Designing a minibinder against a GntR-type helix-turn-helix protein

The target was an HTH gntR-type domain-containing protein from Bacillota, and the sequence used may represent just one domain of it.

Target sequence: MIQVDVRSRVPIYEQIINSIKQMSISGVLLPNEKLPSVRELAKDMTINPNTIQKAYQELERQGIIYIKRGQGTFINPDIKAKNKEEKMANLKEIISNIVVESIYLGISKEELIEIIKNIYEKNQVQ

Starting minibinder, 78 residues: MTFKEKFEIAKQRFLRIMESDEPVSDEEFVSLFKEFNKLNIELYEGAGLSPEENEYYNDLANKYMEQLQEKWFKQQAQ

Backbone model:
């Protein structure tokens, strides 16, 4: 389910974050679904538990997961988490950087919009 | 085997790879990377070490893994 590639230049903790976010968006991980513990995931994937702990802490900060003490870690059902304004500002900054790079590469607005549409289709349609 | 003995074995594997001019194979790279992560799991679960020793070995394992990855990436770039 969650997979990491040690041969990737993307840090493992970011790979874990992205994988869980992708599975949540696509419906592979359902709202309130229980995630493996740090210890369980570390053993299953043979990854430093501290790396998984870092990824889980960031996912919780982003509102993607929540922790119920004594019960475990779960997918947050509320996509409209408390930090929406901060998340939107951060998202706008990321999009601005994408647009700047697109202009530099000669990618038109229409081409970029089509790329975005295709990405939405991948994540909304199995 | 004790944690320190297992770590020393992994360290010697690491040193042989880093001292060699030969490319590290995919299999050897993945195997050693996993071995350091198994050692980190053991540290996390409790290896009977002081907090200072625990941090030392965890940081050292991570440093070795980063260096191993860098050699791997350099090999891919030619």
């Amino acid at each position: 389910m969650i997979q990491v590639d040690v041969r990737s230049r993307v840090p493992i903790y970011e790979q874990i974050i992205n994988s869980i976010k992708q599975m949540s968006i696509s419906g592979v991980l359902l709202p309130n679904e229980k995630l493996p513990s740090v210890r369980e995931l570390a053993k299953d994937m043979t990854i430093n538990p501290n790396t998984i702990q870092k990824a889980y802490q960031e996912l919780e900060r982003q509102g993607i997961i929540y922790i119920k003490r004594g019960q475990g870690t779960f997918i947050n059902p509320d996509i409209k988490a408390k930090n929406k304004e901060e998340k939107m500002a951060n998202l706008k900054e990321i999009i601005s950087n994408i647009v700047v790079e697109s202009i530099y590469l000669g990618i038109s607005k229409e081409e970029l919009i089509e790329i975005i549409k295709n990405i939405y289709e991948k994540n909304q349609v199995q | 085997m004790t944690f320190k003995e297992k770590f020393e074995i992994a360290k010697q594997r690491f040193l042989r790879i880093m001292e060699s001019d030969e490319p590290v194979s995919d299999e050897e790279f993945v195997s050693l990377f996993k071995e350091f992560n198994k050692l980190n799991i053991e540290l996390y679960e409790g290896a009977g070490l002081s907090p200072e020793e625990n941090e030392y070995y965890n940081d050292l394992a991570n440093k070795y893994m980063e260096q191993l990855q860098e050699k791997w990436f350099k090999q891919q770039a030619q």

The site on the target had two parts. One was the loop from V6 to R9, with the nearby helical residue I12. The other ran from V38 to Q53, where two helices flanked a loop made of T46, I47 and N48. All structures and binding outcomes described here were computed, and none was measured.

In the starting design, binder helix 2 spanned both parts, with D26, F29 and F33 at the first and residues from K34 to E45 at the second. Binder helix 3 brought N58 and N62 to target N48, and Q69, W72 and F73 to the V6 to R9 loop. Each new design was made from the best one so far, called the parent, and compared with it. Mutations always refer to the binder.

1. In our computational screen, F73W was predicted to strengthen binding. The phenylalanine in helix 3 had rested against target R7, S8 and R9. Tryptophan stayed against S8 and R9 and formed a hydrogen bond to the backbone of R7. Its ring has an NH donor that phenylalanine lacks, so it probably suited this loop by combining a broad face with a polar anchor. This design became the parent.

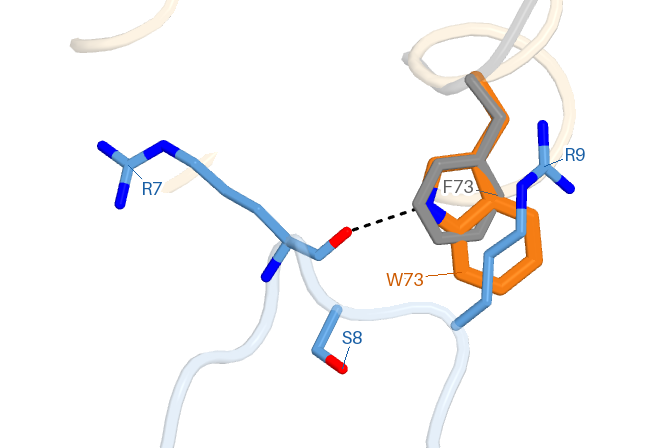
F73W beside target R7, S8 and R9, with the old side chain in gray, the new one in orange and target residues in blue. In every panel, a dashed line is a polar contact in that particular model; the description keeps to bonds found in a majority of the models.

2. The D26E mutation was predicted to hurt binding. In the parent, this helix 2 aspartate only grazed target R7, whereas the longer glutamate lay against it and formed a salt bridge. These apparently better contacts did not explain the loss, and D26 was kept.

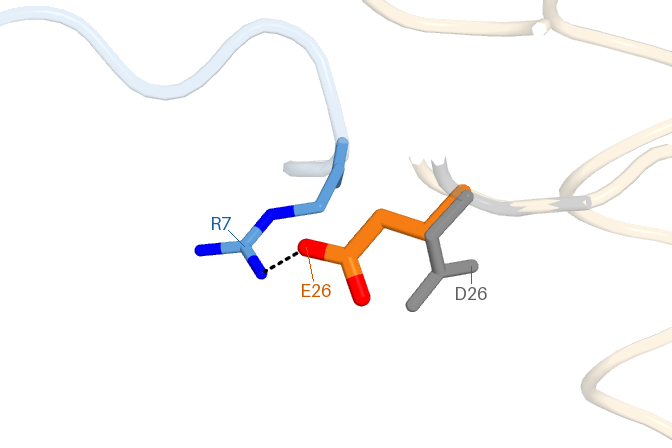
D26E beside target R7.

3. Computed against the parent, I41D with W73Q was strongly negative for binding. I41 in helix 2 had nestled among target A42, K43, T46 and P49, while W73 had held target R7 to R9. The mutant could not be placed reliably, so its contacts were unknown. Burying a charge or removing the large ring could each have been costly, but this design could not separate the two.

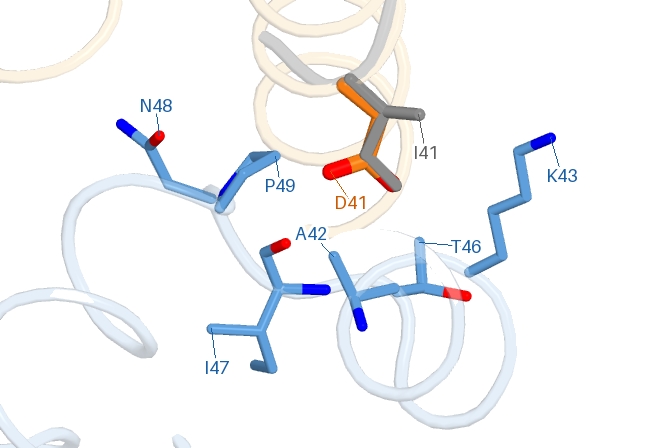
I41D laid onto the parent's pose, with target A42, K43 and T46 to P49.

4. The screen predicted that E45D would leave binding about unchanged. Glutamate in helix 2 had formed a salt bridge with target K43, and aspartate paired with both R39 and K43. Either acid seemed able to serve this basic patch, and the parent was retained.

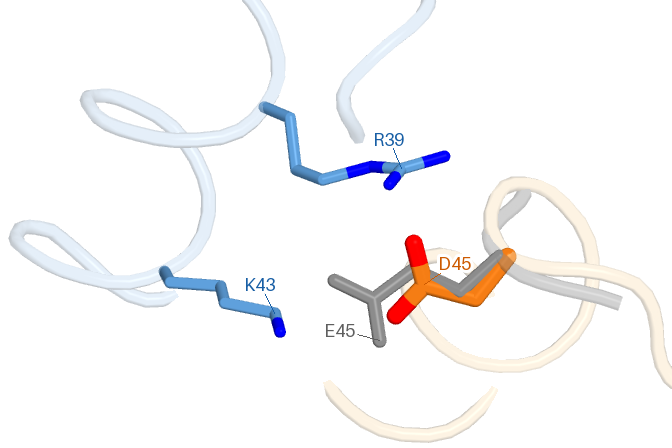
E45D with target R39 and K43.

5. Together, K38M and I41L hurt predicted binding severely. In helix 2, K38 had leaned on target T46, and I41 on target A42, K43, T46 and P49. No dependable arrangement of the complex emerged for the mutant. Leucine is hydrophobic like isoleucine but branches differently, while methionine removes lysine's charge, so either shape or charge might have mattered.

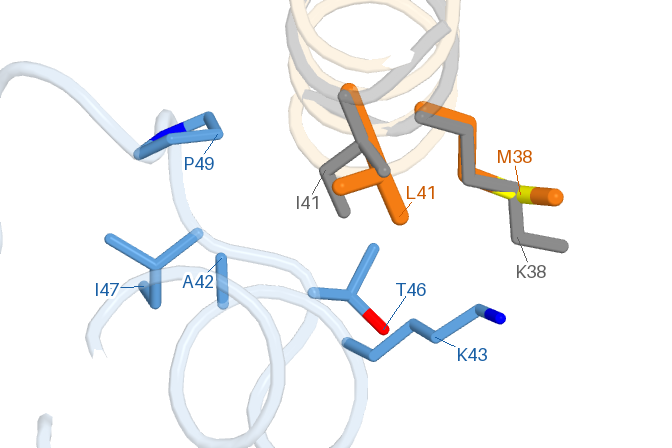
I41L and K38M with target A42, K43, T46, I47 and P49.

6. Relative to the parent, the computed outcome of N40S with N62S was negative. In helix 2, S40 kept the asparagine's contact with target N48 and added a hydrogen bond. In helix 3, S62 lost a hydrogen bond to that same residue and scarcely reached it. The loss may have outweighed the gain, although neither mutation was tried alone.

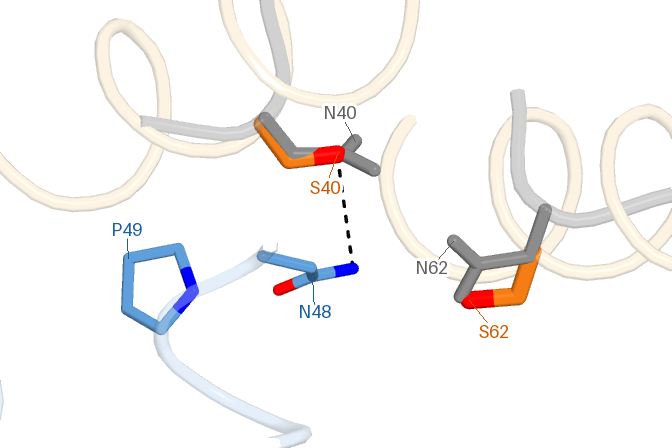
N40S and N62S near target N48 and P49.

7. In our screen, Q69L was predicted to weaken binding greatly. The helix 3 glutamine had donated a hydrogen bond to the backbone of target V6, and with leucine the binder's position became uncertain. A nonpolar side chain may sit poorly beside exposed backbone, though there was no trustworthy structure to confirm this.

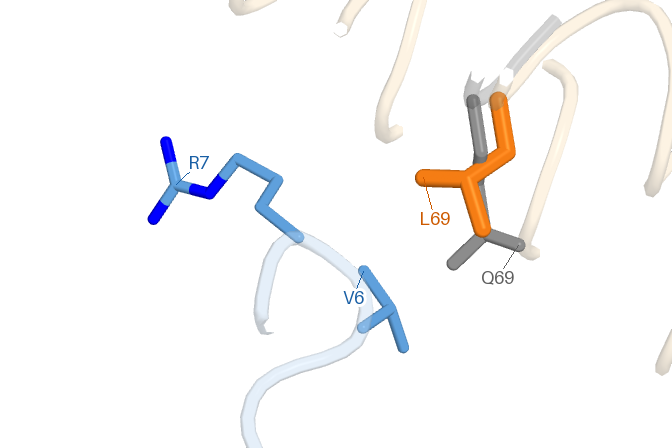
Q69L near target V6 and R7.

8. The Y44E mutation badly hurt modelled binding. Both side chains at this helix 2 position touched target P49, so the contacts alone did not explain the drop. Aromatic rings stack well on proline, and a flexible, charged glutamate was probably a poor replacement for that flat surface.

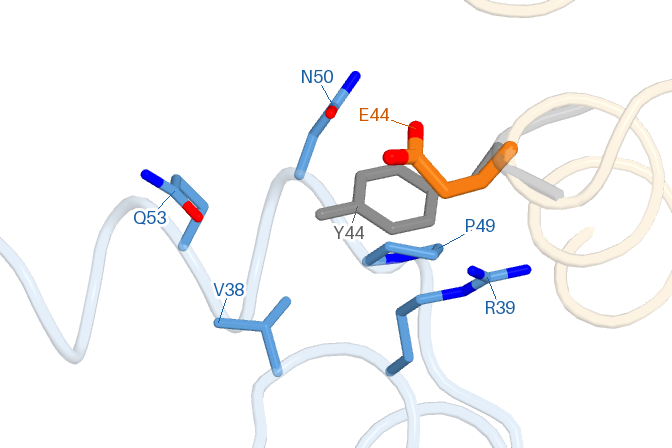
Y44E with target V38, R39, P49, N50 and Q53.

9. Computed against the parent, W73Q alone was strongly negative. Tryptophan had bonded to the backbone of target R7 and covered S8 and R9, whereas glutamine bonded to the S8 backbone and touched R9. A hydrogen bond apparently could not make up for the missing ring. This mutation could have accounted for the loss in design 3, which left the effect of I41D unresolved.

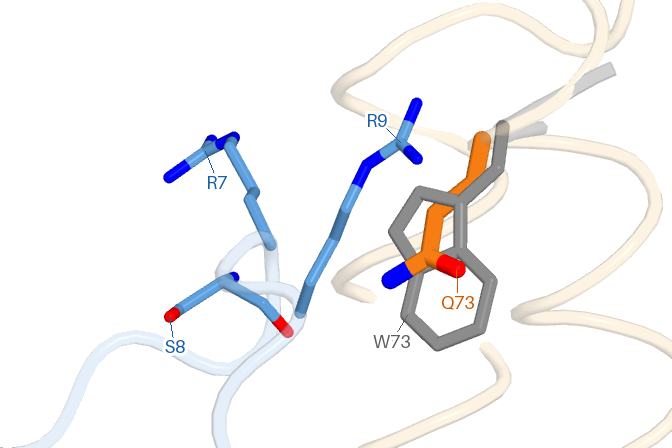
W73Q beside target R7, S8 and R9.

10. The screen predicted that N37S with W72Y would strengthen binding. In helix 2, S37 stayed against target T46 and I47 but gave up the asparagine's hydrogen bond to the N48 backbone. In helix 3, Y72 lay on target R7 as tryptophan had. Elsewhere, binder D26 settled against target R7, and binder V30 against V6 and R7, while hydrogen bonds from binder N58 to target N48 and from binder Q69 to the target V6 backbone disappeared. The smaller side chains may have let the binder reseat, but neither could be credited alone. This design became the parent, carrying both mutations along with F73W.

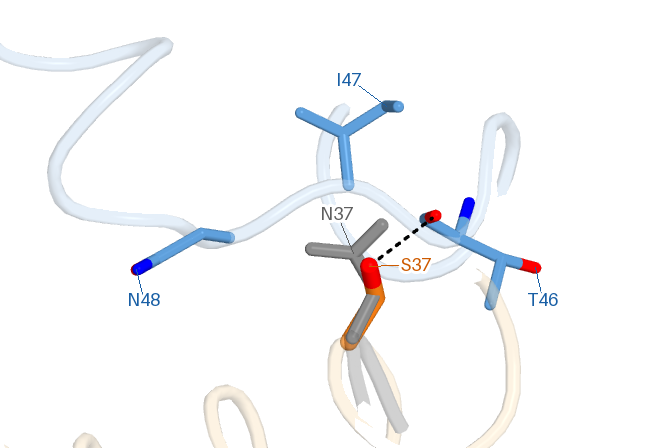
N37S with target T46, I47 and N48.

11. The pair F29E and A77E was predicted to hurt binding. F29 in helix 2 had covered target V6 and R7, which glutamate hardly reached. In helix 3, A77 had only brushed target R9, and E77 formed a salt bridge with it. Binder Y44 gained contact with target R39 and binder Q69 regained its bond to target V6, but binder W73 lost a backbone hydrogen bond to target R9. The new interactions plausibly failed to repay the lost aromatic packing.

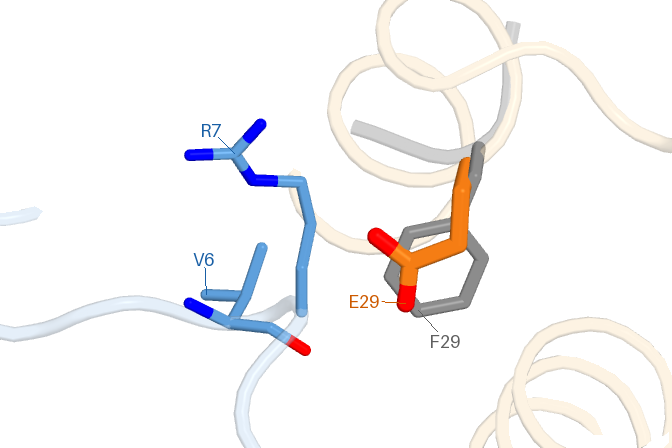
F29E beside target V6 and R7.

12. Compared with the parent, Y44W with Y72F gave an essentially flat computed outcome. Y44 had touched target P49, and tryptophan spread onto V38, N50 and Q53 as well. F72 kept tyrosine's contact with target R7. The wider footprint brought no clear benefit, and neither mutation was carried forward.

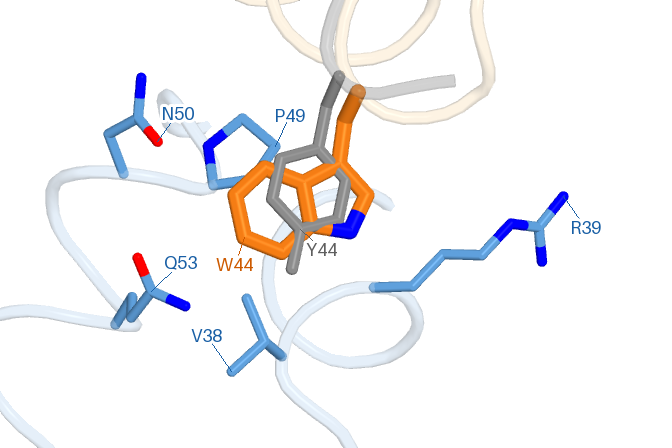
Y44W with target V38, R39, P49, N50 and Q53.

13. In our screen, D26E on the current parent was predicted to weaken binding. Both acids lay against target R7 and formed a salt bridge with it, but the distant bridge between binder E45 and target R39 was lost. The extra methylene might have nudged helix 2. Together with design 2, this suggested a preference for the shorter acid.

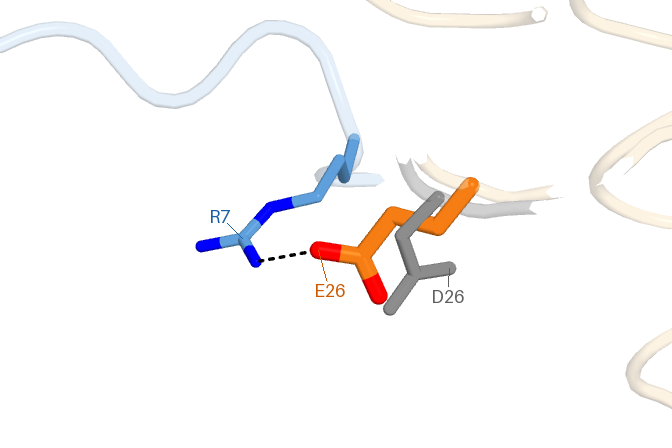
D26E next to target R7.

14. The Y72F mutation alone was about neutral for predicted binding. Either ring rested on target R7, and binder Y44 picked up a contact with target R39. The tyrosine hydroxyl at position 72 therefore seemed dispensable, with the ring probably supplying the useful surface. The parent kept Y72.

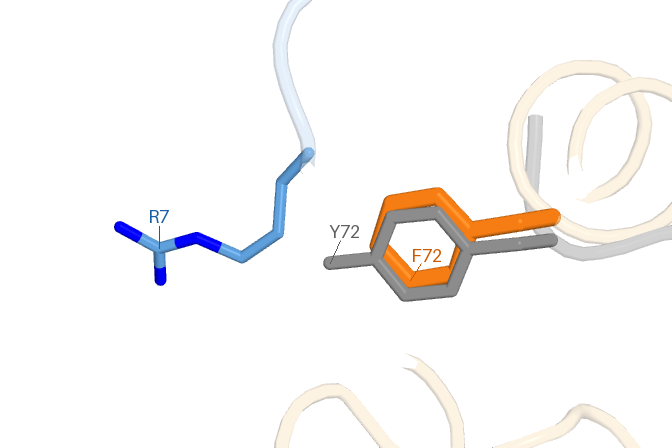
Y72F beside target R7.

15. Computed against the parent, Y44V with E45W was strongly negative. Y44 had lain on target P49, and E45 had formed salt bridges with target R39 and K43. The mutant had no convincing placement on the target. It lacked both the ring beside the proline and the acid beside the basic patch, and either loss could have been responsible.

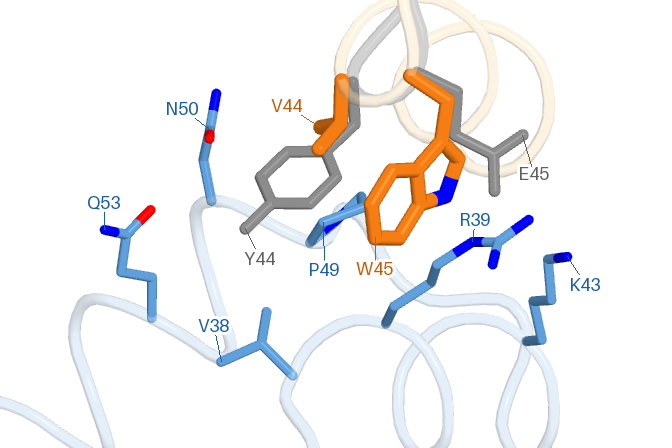
Y44V and E45W laid onto the parent's pose, with target V38, R39, K43, P49, N50 and Q53.

16. The screen predicted that Y44W alone would leave binding much the same. Tryptophan kept tyrosine's contact with target P49 and extended to V38 and N50. As in design 12, an aromatic face on the proline appeared sufficient, with little to gain from enlarging it. Y44 stayed.

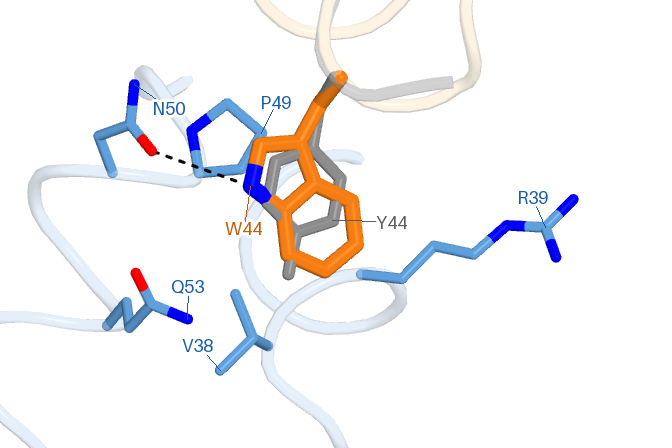
Y44W near target V38, R39, P49, N50 and Q53.

17. The I41Y mutation was predicted to hurt binding severely. Isoleucine had fitted against target A42, K43 and P49, and tyrosine traded A42 for R39. Binder Y44 also reached target R39, but binder K34 lost its hydrogen bond to the target T46 backbone, binder N40 its hydrogen bond to target N48, and binder E45 its salt bridge to target K43. The ring was probably too bulky for this spot and displaced helix 2, and the parent was retained.

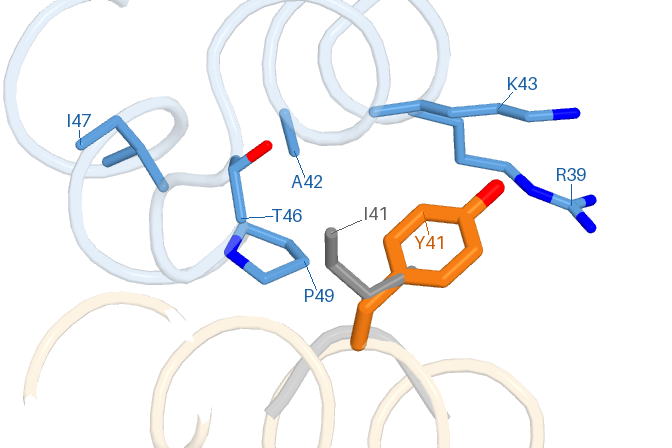
I41Y with target R39, A42, K43, T46, I47 and P49.

The best design overall was design 10, carrying N37S, W72Y and F73W. It was predicted to bind far better than the starting design, and its interface was modelled with confidence.

Final sequence: MTFKEKFEIAKQRFLRIMESDEPVSDEEFVSLFKEFSKLNIELYEGAGLSPEENEYYNDLANKYMEQLQEKYWKQQAQ

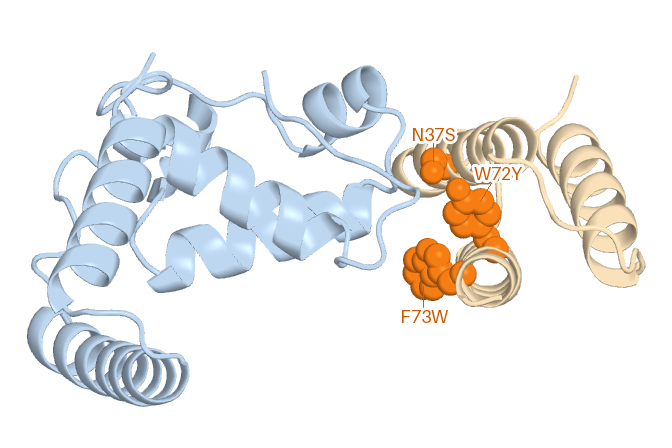
The final complex, with the target in pale blue, the binder in pale orange and the side chains that differ from the start as orange spheres.

At the target's V6 to R9 loop, the predictions favored aromatic side chains supported by polar contacts. Tryptophan was the best residue tried at binder position 73, and tyrosine or phenylalanine served about equally at 72. Binder F29, V30 and F33 covered target V6, and aspartate was preferred to glutamate at position 26, opposite target R7.

At the other part of the site, the predictions favored isoleucine at binder position 41, an aromatic ring at 44 over target P49, and either acid at 45 facing target R39 and K43. Binder K34, S37, K38 and N40 lined the target's T46 to N48 loop, although serine's advantage was seen only together with W72Y.

The predictions argued against a bulky ring at binder position 41, glutamate at 44, leucine at 69 and glutamine at 73. They also cautioned, less directly, against replacing F29 with an acid. An added salt bridge or a wider contact surface did not reliably improve predicted binding.